Side-chain replacements in a minibinder against a bacterial UPF0102 protein

The target was the bacterial UPF0102 protein JGU72_01285: MGNKLALGAYGEGLAAEFLTAAGMTITHRNWRCRYGELDIVGQIGDEIVFVEVKTRTGRGFGIPAEAVTLDKQGRIRRLALLWLAERAGTYAPIRFDVVSVLIEFGREPVIEHLPGVF

The starting design was a 68-residue minibinder: NKMSKLERAIEQVKAILGNMPSDDDILILLLLFERQGAKYLFNVLRNFGVSKEKAEKVIEIFKELEAQ

Predicted structure:
């Protein structure tokens, strides 16, 4: 339990560094409200981007980078609506991305950015 | 009364958007309408894939609730 929390925080840090290097201006990390938490919120060009970070230690079945359940998508959209309601500014298009971070002992992390996945 | 009007508005919005949005989701959409205005909410709904007609109906429901 504690080991997974530390690993998740490490993976989110790697994702944030990756996204910044790719041109994102990060406005929030771990934005929290009573309904949950948004991992990374930022802007690329004219788009506001909400990023879900998935940190893994094994490759597993399927294509884990795209696998955000419909329930999780709904929760992320709800949180995005709250984030949008609580700030000043004009409308900007919004986008939901996934960043997959694979961390294996003795290997360099593998980071995959999947833009606009839902 | 006011609570009854809000409950009916929630039911109307659920009929338009389907049962996937919870009551809390609809209240958050109303909050967005109140904080950012009708045009902002319209654009957000369109971005989420809501048709123009459905987005307009949701906004009309919220405008009627506001005008009470």

The site comprised a target helix bearing Arg77, Arg78, Leu81, Leu82, Leu84 and Ala85, the following loop from Arg87 to Tyr91, the strand residues Ile94 and Phe96, and Tyr35 in another loop. The binder's second helix lay against the target helix, while its third covered Tyr91 and the strand. The structures and binding effects described here, however plausible, were computed and not measured. Each variant was compared with the baseline, the best design up to that point.

The mutant D25W/Q36N/N47F showed greatly diminished predicted binding. Binder Asp25 had formed a salt bridge with target Arg78, which tryptophan cannot do. Gln36 had hydrogen bonded to the target backbone at Leu84 and Arg87, possibly beyond the reach of the shorter asparagine, while Asn47 had only grazed target Tyr91 and Ile94. The variant could not be placed reliably, so these explanations are inferences from the old contacts.

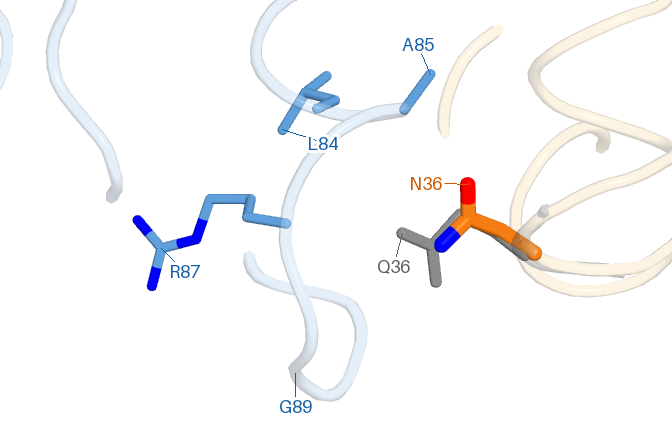
Q36N, overlaid on the baseline pose near target Leu84 and Arg87, with the old side chain gray, the new one orange and target residues blue. Dashes in these pictures mark polar contacts in a single prediction; the description keeps to bonds found in a majority of the models.

The modeled complex suggested that D25M/Q36L/F48L loosened binding considerably, and its arrangement was uncertain. Methionine and leucine could supply neither the salt bridge nor the backbone hydrogen bonds. Binder Phe48, which had rested against target Arg77, Leu81, Ile94 and Phe96, also lost its ring.

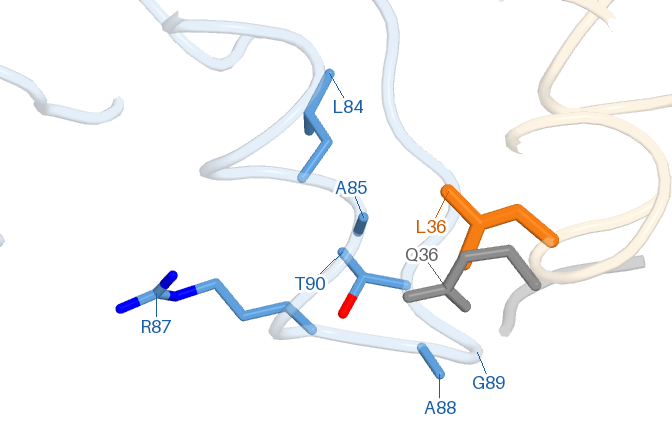
Q36L beside target Leu84, Ala85 and Arg87.

With L31K/Y40F/F48V on the binder, predicted binding fell sharply and no dependable complex emerged. Lysine brought charge where Leu31 had touched target Ala85, and Tyr40, which had lain against target Thr90 and Tyr91, lost its hydroxyl. Valine was probably too small to fill the space of Phe48.

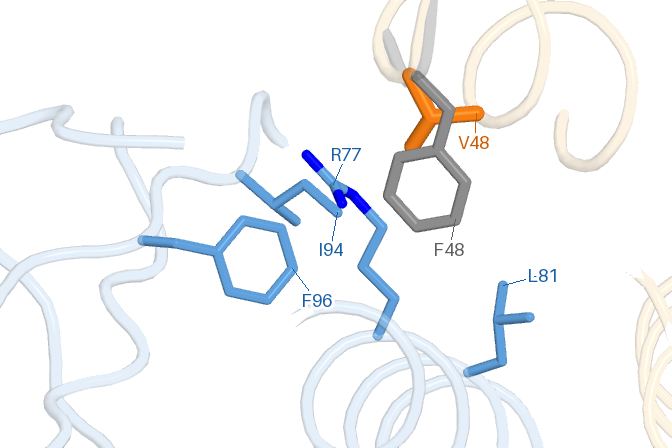
F48V, overlaid on the baseline pose among target Arg77, Leu81, Ile94 and Phe96.

The computed effect of Q36K/L41F/F48M on binding was a large reduction, with the binder's position unresolved. Lysine can donate hydrogen bonds, but perhaps not in the geometry Gln36 had offered the target backbone. Methionine lacked the flat face of Phe48. Binder Leu41 had made no lasting target contact, so any effect there may have been indirect.

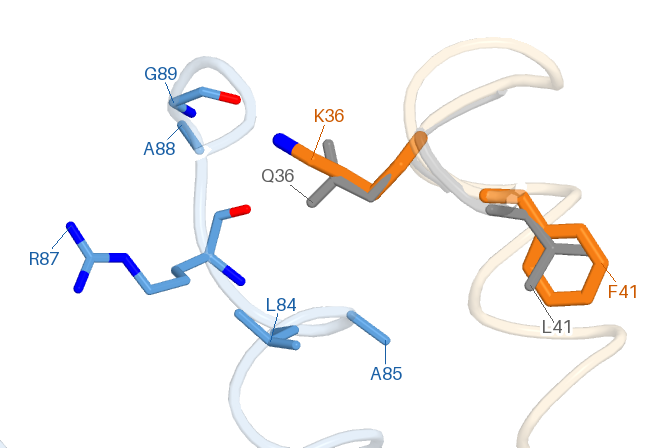
Q36K/L41F, overlaid on the baseline pose near target Leu84 and Arg87.

Predicted binding was much diminished in the mutant L31V/R35K/N43Y, which had no well-defined placement. Valine shortened the side chain facing target Ala85, lysine kept the charge of binder Arg35 near target Ala85 and Glu86, and tyrosine replaced Asn43 against target Tyr91. These modest old contacts did not explain so large a loss.

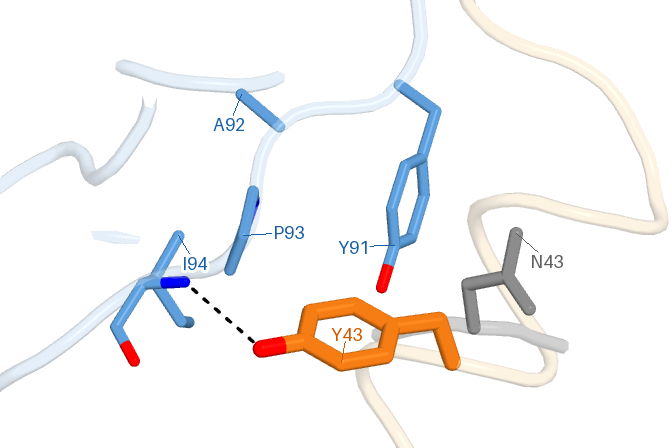
N43Y beside target Tyr91 and Ile94.

Modeling indicated that L31E/Y40H/V44A weakened binding greatly and left the complex in doubt. Glutamate put a charge against the methyl group of target Ala85. Histidine and alanine offered less nonpolar surface than binder Tyr40 and Val44, both of which had touched target Tyr91.

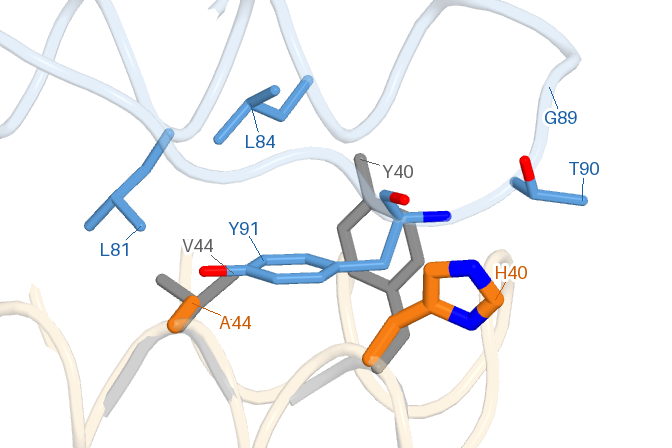
Y40H/V44A, overlaid on the baseline pose near target Thr90 and Tyr91.

N43S/V44L/N47G on the binder sent predicted binding far down, without a trustworthy pose. All three positions had bordered target Tyr91. Serine and glycine took surface away, leucine added bulk, and glycine may also have destabilized the binder's third helix.

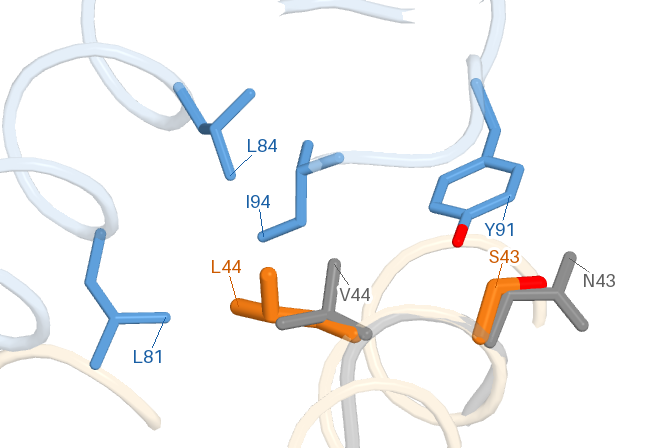
V44L/N43S, overlaid on the baseline pose near target Tyr91 and Ile94.

The effect of I28Q/R35Y/N43W on predicted binding was a steep reduction, and the docking was uncertain. Binder Ile28 had packed against target Arg78, Leu81 and Leu82, a largely nonpolar surface likely to suit glutamine poorly. The other replacements put bulky rings near target Ala85 and Tyr91.

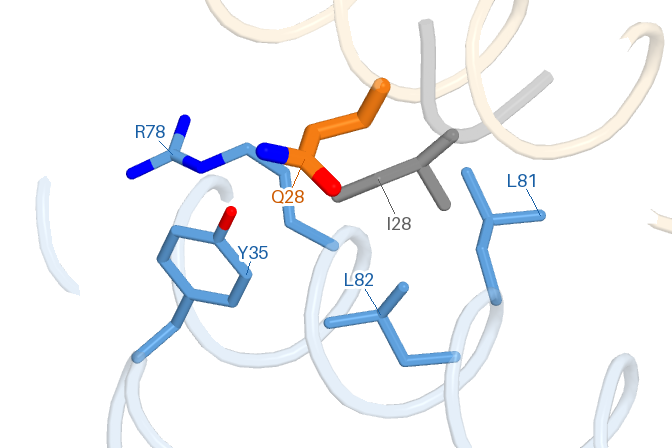
I28Q among target Tyr35, Arg78, Leu81 and Leu82.

The mutant L29M/Q36R/Y40F showed enhanced predicted binding and became the baseline. Binder Arg36 kept the hydrogen bonds to the target backbone at Leu84 and Arg87, added one at Gly89, and lay against Arg87 and Ala88. Arginine's long side chain and multiple donors suit the carbonyl groups exposed where a helix ends. Phe40 retained target Tyr91 and exchanged Thr90 for Leu84, whereas Met29 only brushed Leu81, against which Leu29 had packed.

Elsewhere, binder Arg35 settled against target Ala85, and Asn47 met Ile94 and hydrogen bonded to its backbone. No single replacement could be credited, although the return of Y40F showed that it was tolerable in the right company.

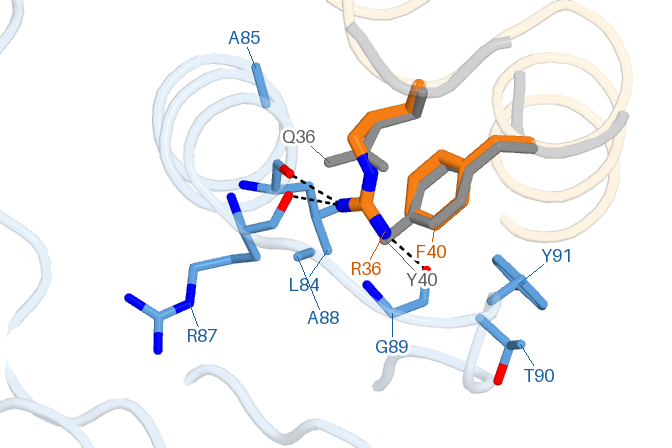
Q36R/Y40F beside target Leu84, Arg87, Gly89 and Tyr91.

The model suggested that I28L/M29L/L32P loosened binding severely, leaving no credible pose. Leucine reshaped binder position 28, which now also touched target Tyr35, and M29L restored the original residue near target Leu81. Proline was the likeliest culprit, since it disrupts helices and displaced Leu32 from target Leu84 and Ala85.

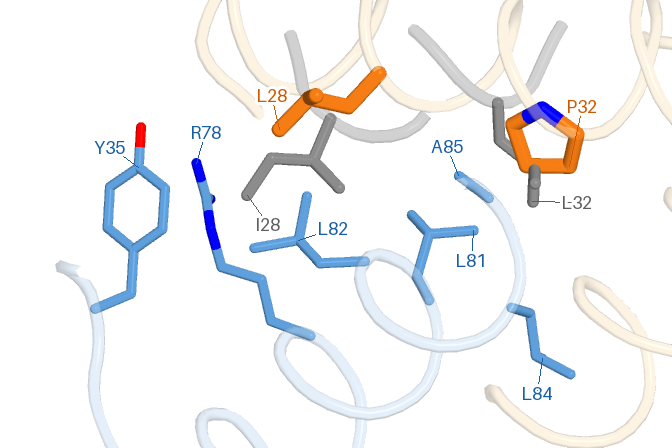
I28L/L32P along target Leu81, Leu82, Leu84 and Ala85.

With S22D/R36H/F40T on the binder, predicted binding dropped far below the baseline. Asp22 turned the hydrogen bond from Ser22 to target Arg78 into a salt bridge. His36 still bonded to the target backbone at Leu84 and Arg87 and added Ala85, but lost Gly89 and the packing against Ala88. Thr40 kept target Tyr91 but lost Leu84. Reduced coverage of the loop and helix end may have outweighed the new charge pair.

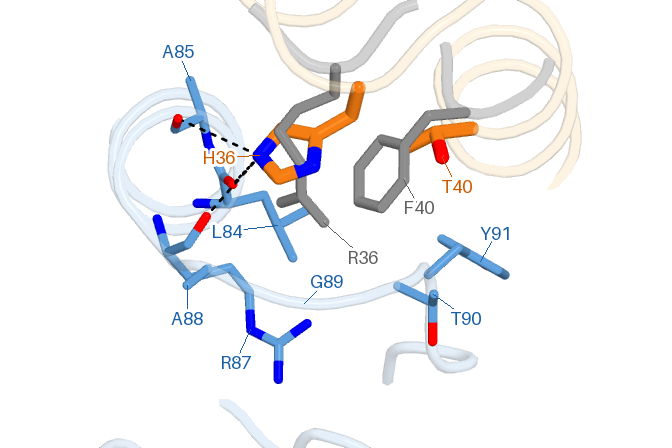
R36H/F40T beside target Leu84, Ala85, Arg87 and Tyr91.

The predicted effect of D24I/R35I/R36K on binding was a large reduction, with no firm placement. Isoleucine, whose branching is less favorable in helices, replaced binder Asp24 against target Tyr35 and binder Arg35 against target Ala85. Lysine preserved the charge of Arg36 but lacked the broad guanidinium group suited to bridging backbone carbonyls.

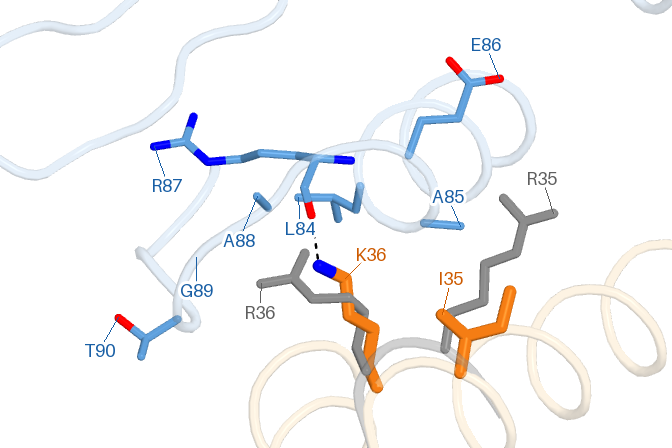
R36K/R35I near target Ala85, Arg87 and Gly89.

In the mutant I28K/R36M/N43Q, computed binding was strongly diminished and the pose unreliable. Lysine placed a positive charge near target Arg78, Leu81 and Leu82, and methionine could not donate the hydrogen bonds of binder Arg36. Glutamine merely lengthened the amide facing target Tyr91.

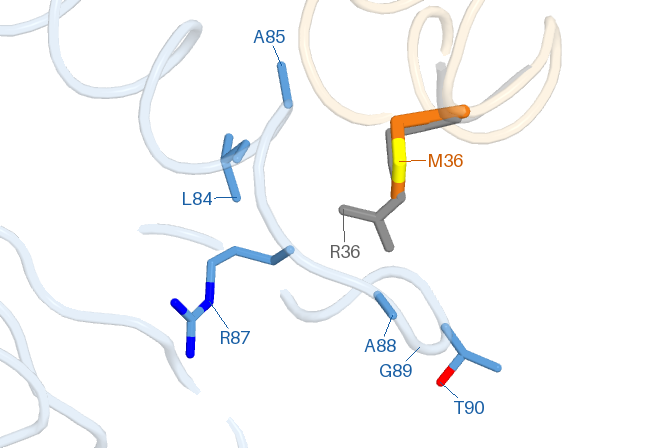
R36M, overlaid on the baseline pose near target Leu84, Arg87 and Gly89.

Modeling suggested that D25W/L32W/N47V greatly loosened binding, and the complex was poorly defined. The binder lost the groups that had paired with target Arg78 and bonded to the Ile94 backbone. Tryptophan may also have been too large for the place of Leu32 against target Leu84 and Ala85.

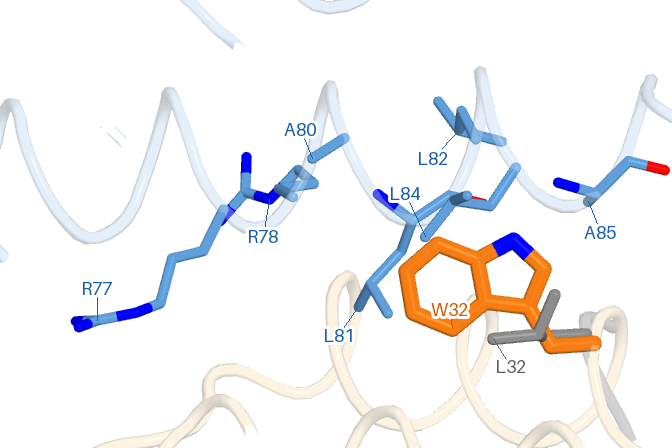
L32W, overlaid on the baseline pose near target Leu81, Leu84 and Ala85.

S22Q/L31F/V44E on the binder brought predicted binding down steeply, again without a convincing pose. Glutamine may have overshot the hydrogen bond Ser22 had made to target Arg78, and phenylalanine may have crowded target Ala85. Glutamate introduced charge where Val44 had made nonpolar contact with target Tyr91.

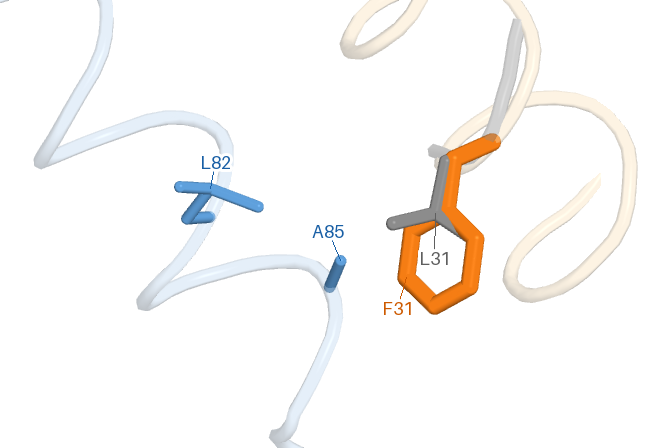
L31F, overlaid on the baseline pose near target Leu82 and Ala85.

The effect of L31M/R35L/R36E on modeled binding was a major reduction, with the binder's orientation unsettled. Methionine and leucine could in principle still cover target Ala85. Glutamate, however, turned the donor at binder position 36 into an acceptor, which would be expected to repel the target's backbone carbonyls.

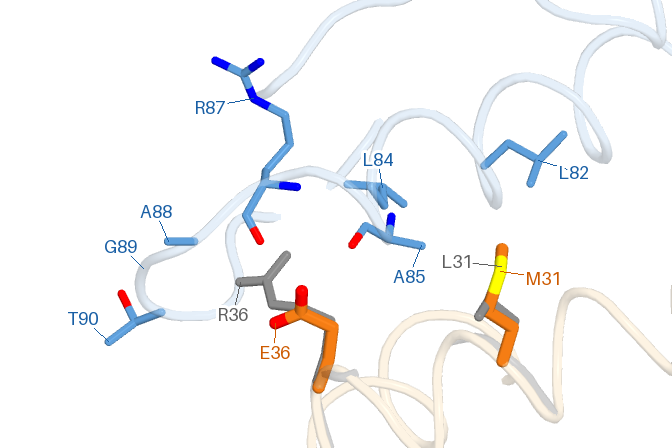
R36E/L31M, overlaid on the baseline pose near target Ala85, Arg87 and Gly89.

The mutant N19P/I28A/N43Y had enhanced predicted binding and became the baseline. Binder Ala28 kept target Leu81 and Leu82 but gave up Tyr35 and Arg78, while binder Asp24 gained contact with Arg78. Alanine favors helices and may have let the two surfaces settle together. Tyr43 presented a ring to target Tyr91 in place of an amide; its earlier appearance in a much poorer variant suggested that context mattered. Neither Asn19 nor Pro19 held a target contact, though proline may have stiffened that binder loop. The individual contributions could not be separated.

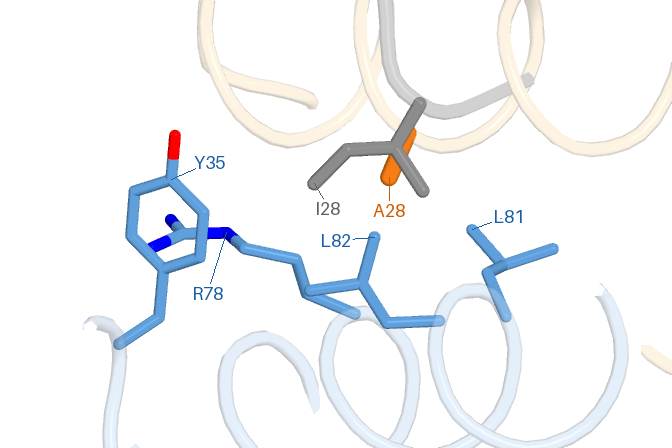
I28A among target Tyr35, Arg78, Leu81 and Leu82.

This design was the best overall and had a confidently modeled interface. It carried N19P/I28A/L29M/Q36R/Y40F/N43Y relative to the start: NKMSKLERAIEQVKAILGPMPSDDDILAMLLLFERRGAKFLFYVLRNFGVSKEKAEKVIEIFKELEAQ

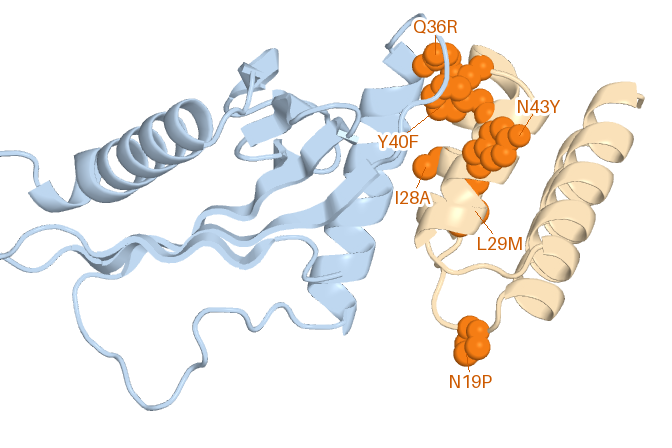
The final complex, with the target pale blue, the binder pale orange and side chains differing from the start shown as orange spheres.

The predictions favored a largely nonpolar binder face with polar anchors at its edges. Along the target helix, they favored a small residue at binder position 28 against Leu81 and Leu82, leucines at 31 and 32 over Ala85 and Leu84, and Ser22 and Asp25 engaging target Arg78. At the helix end, they favored arginine at 36 as a long donor to the target backbone. Binder Phe40, Tyr43 and Val44 surrounded target Tyr91, Asn47 bonded to the Ile94 backbone, and Phe48 covered the patch formed by target Arg77, Leu81, Ile94 and Phe96.

The predictions disfavored variants that removed the charge at binder position 25, replaced Arg36 or Phe48, put charge at 28, 31 or 44, or introduced proline or tryptophan at 32. Because replacements were always made together, these preferences describe combinations more securely than individual residues.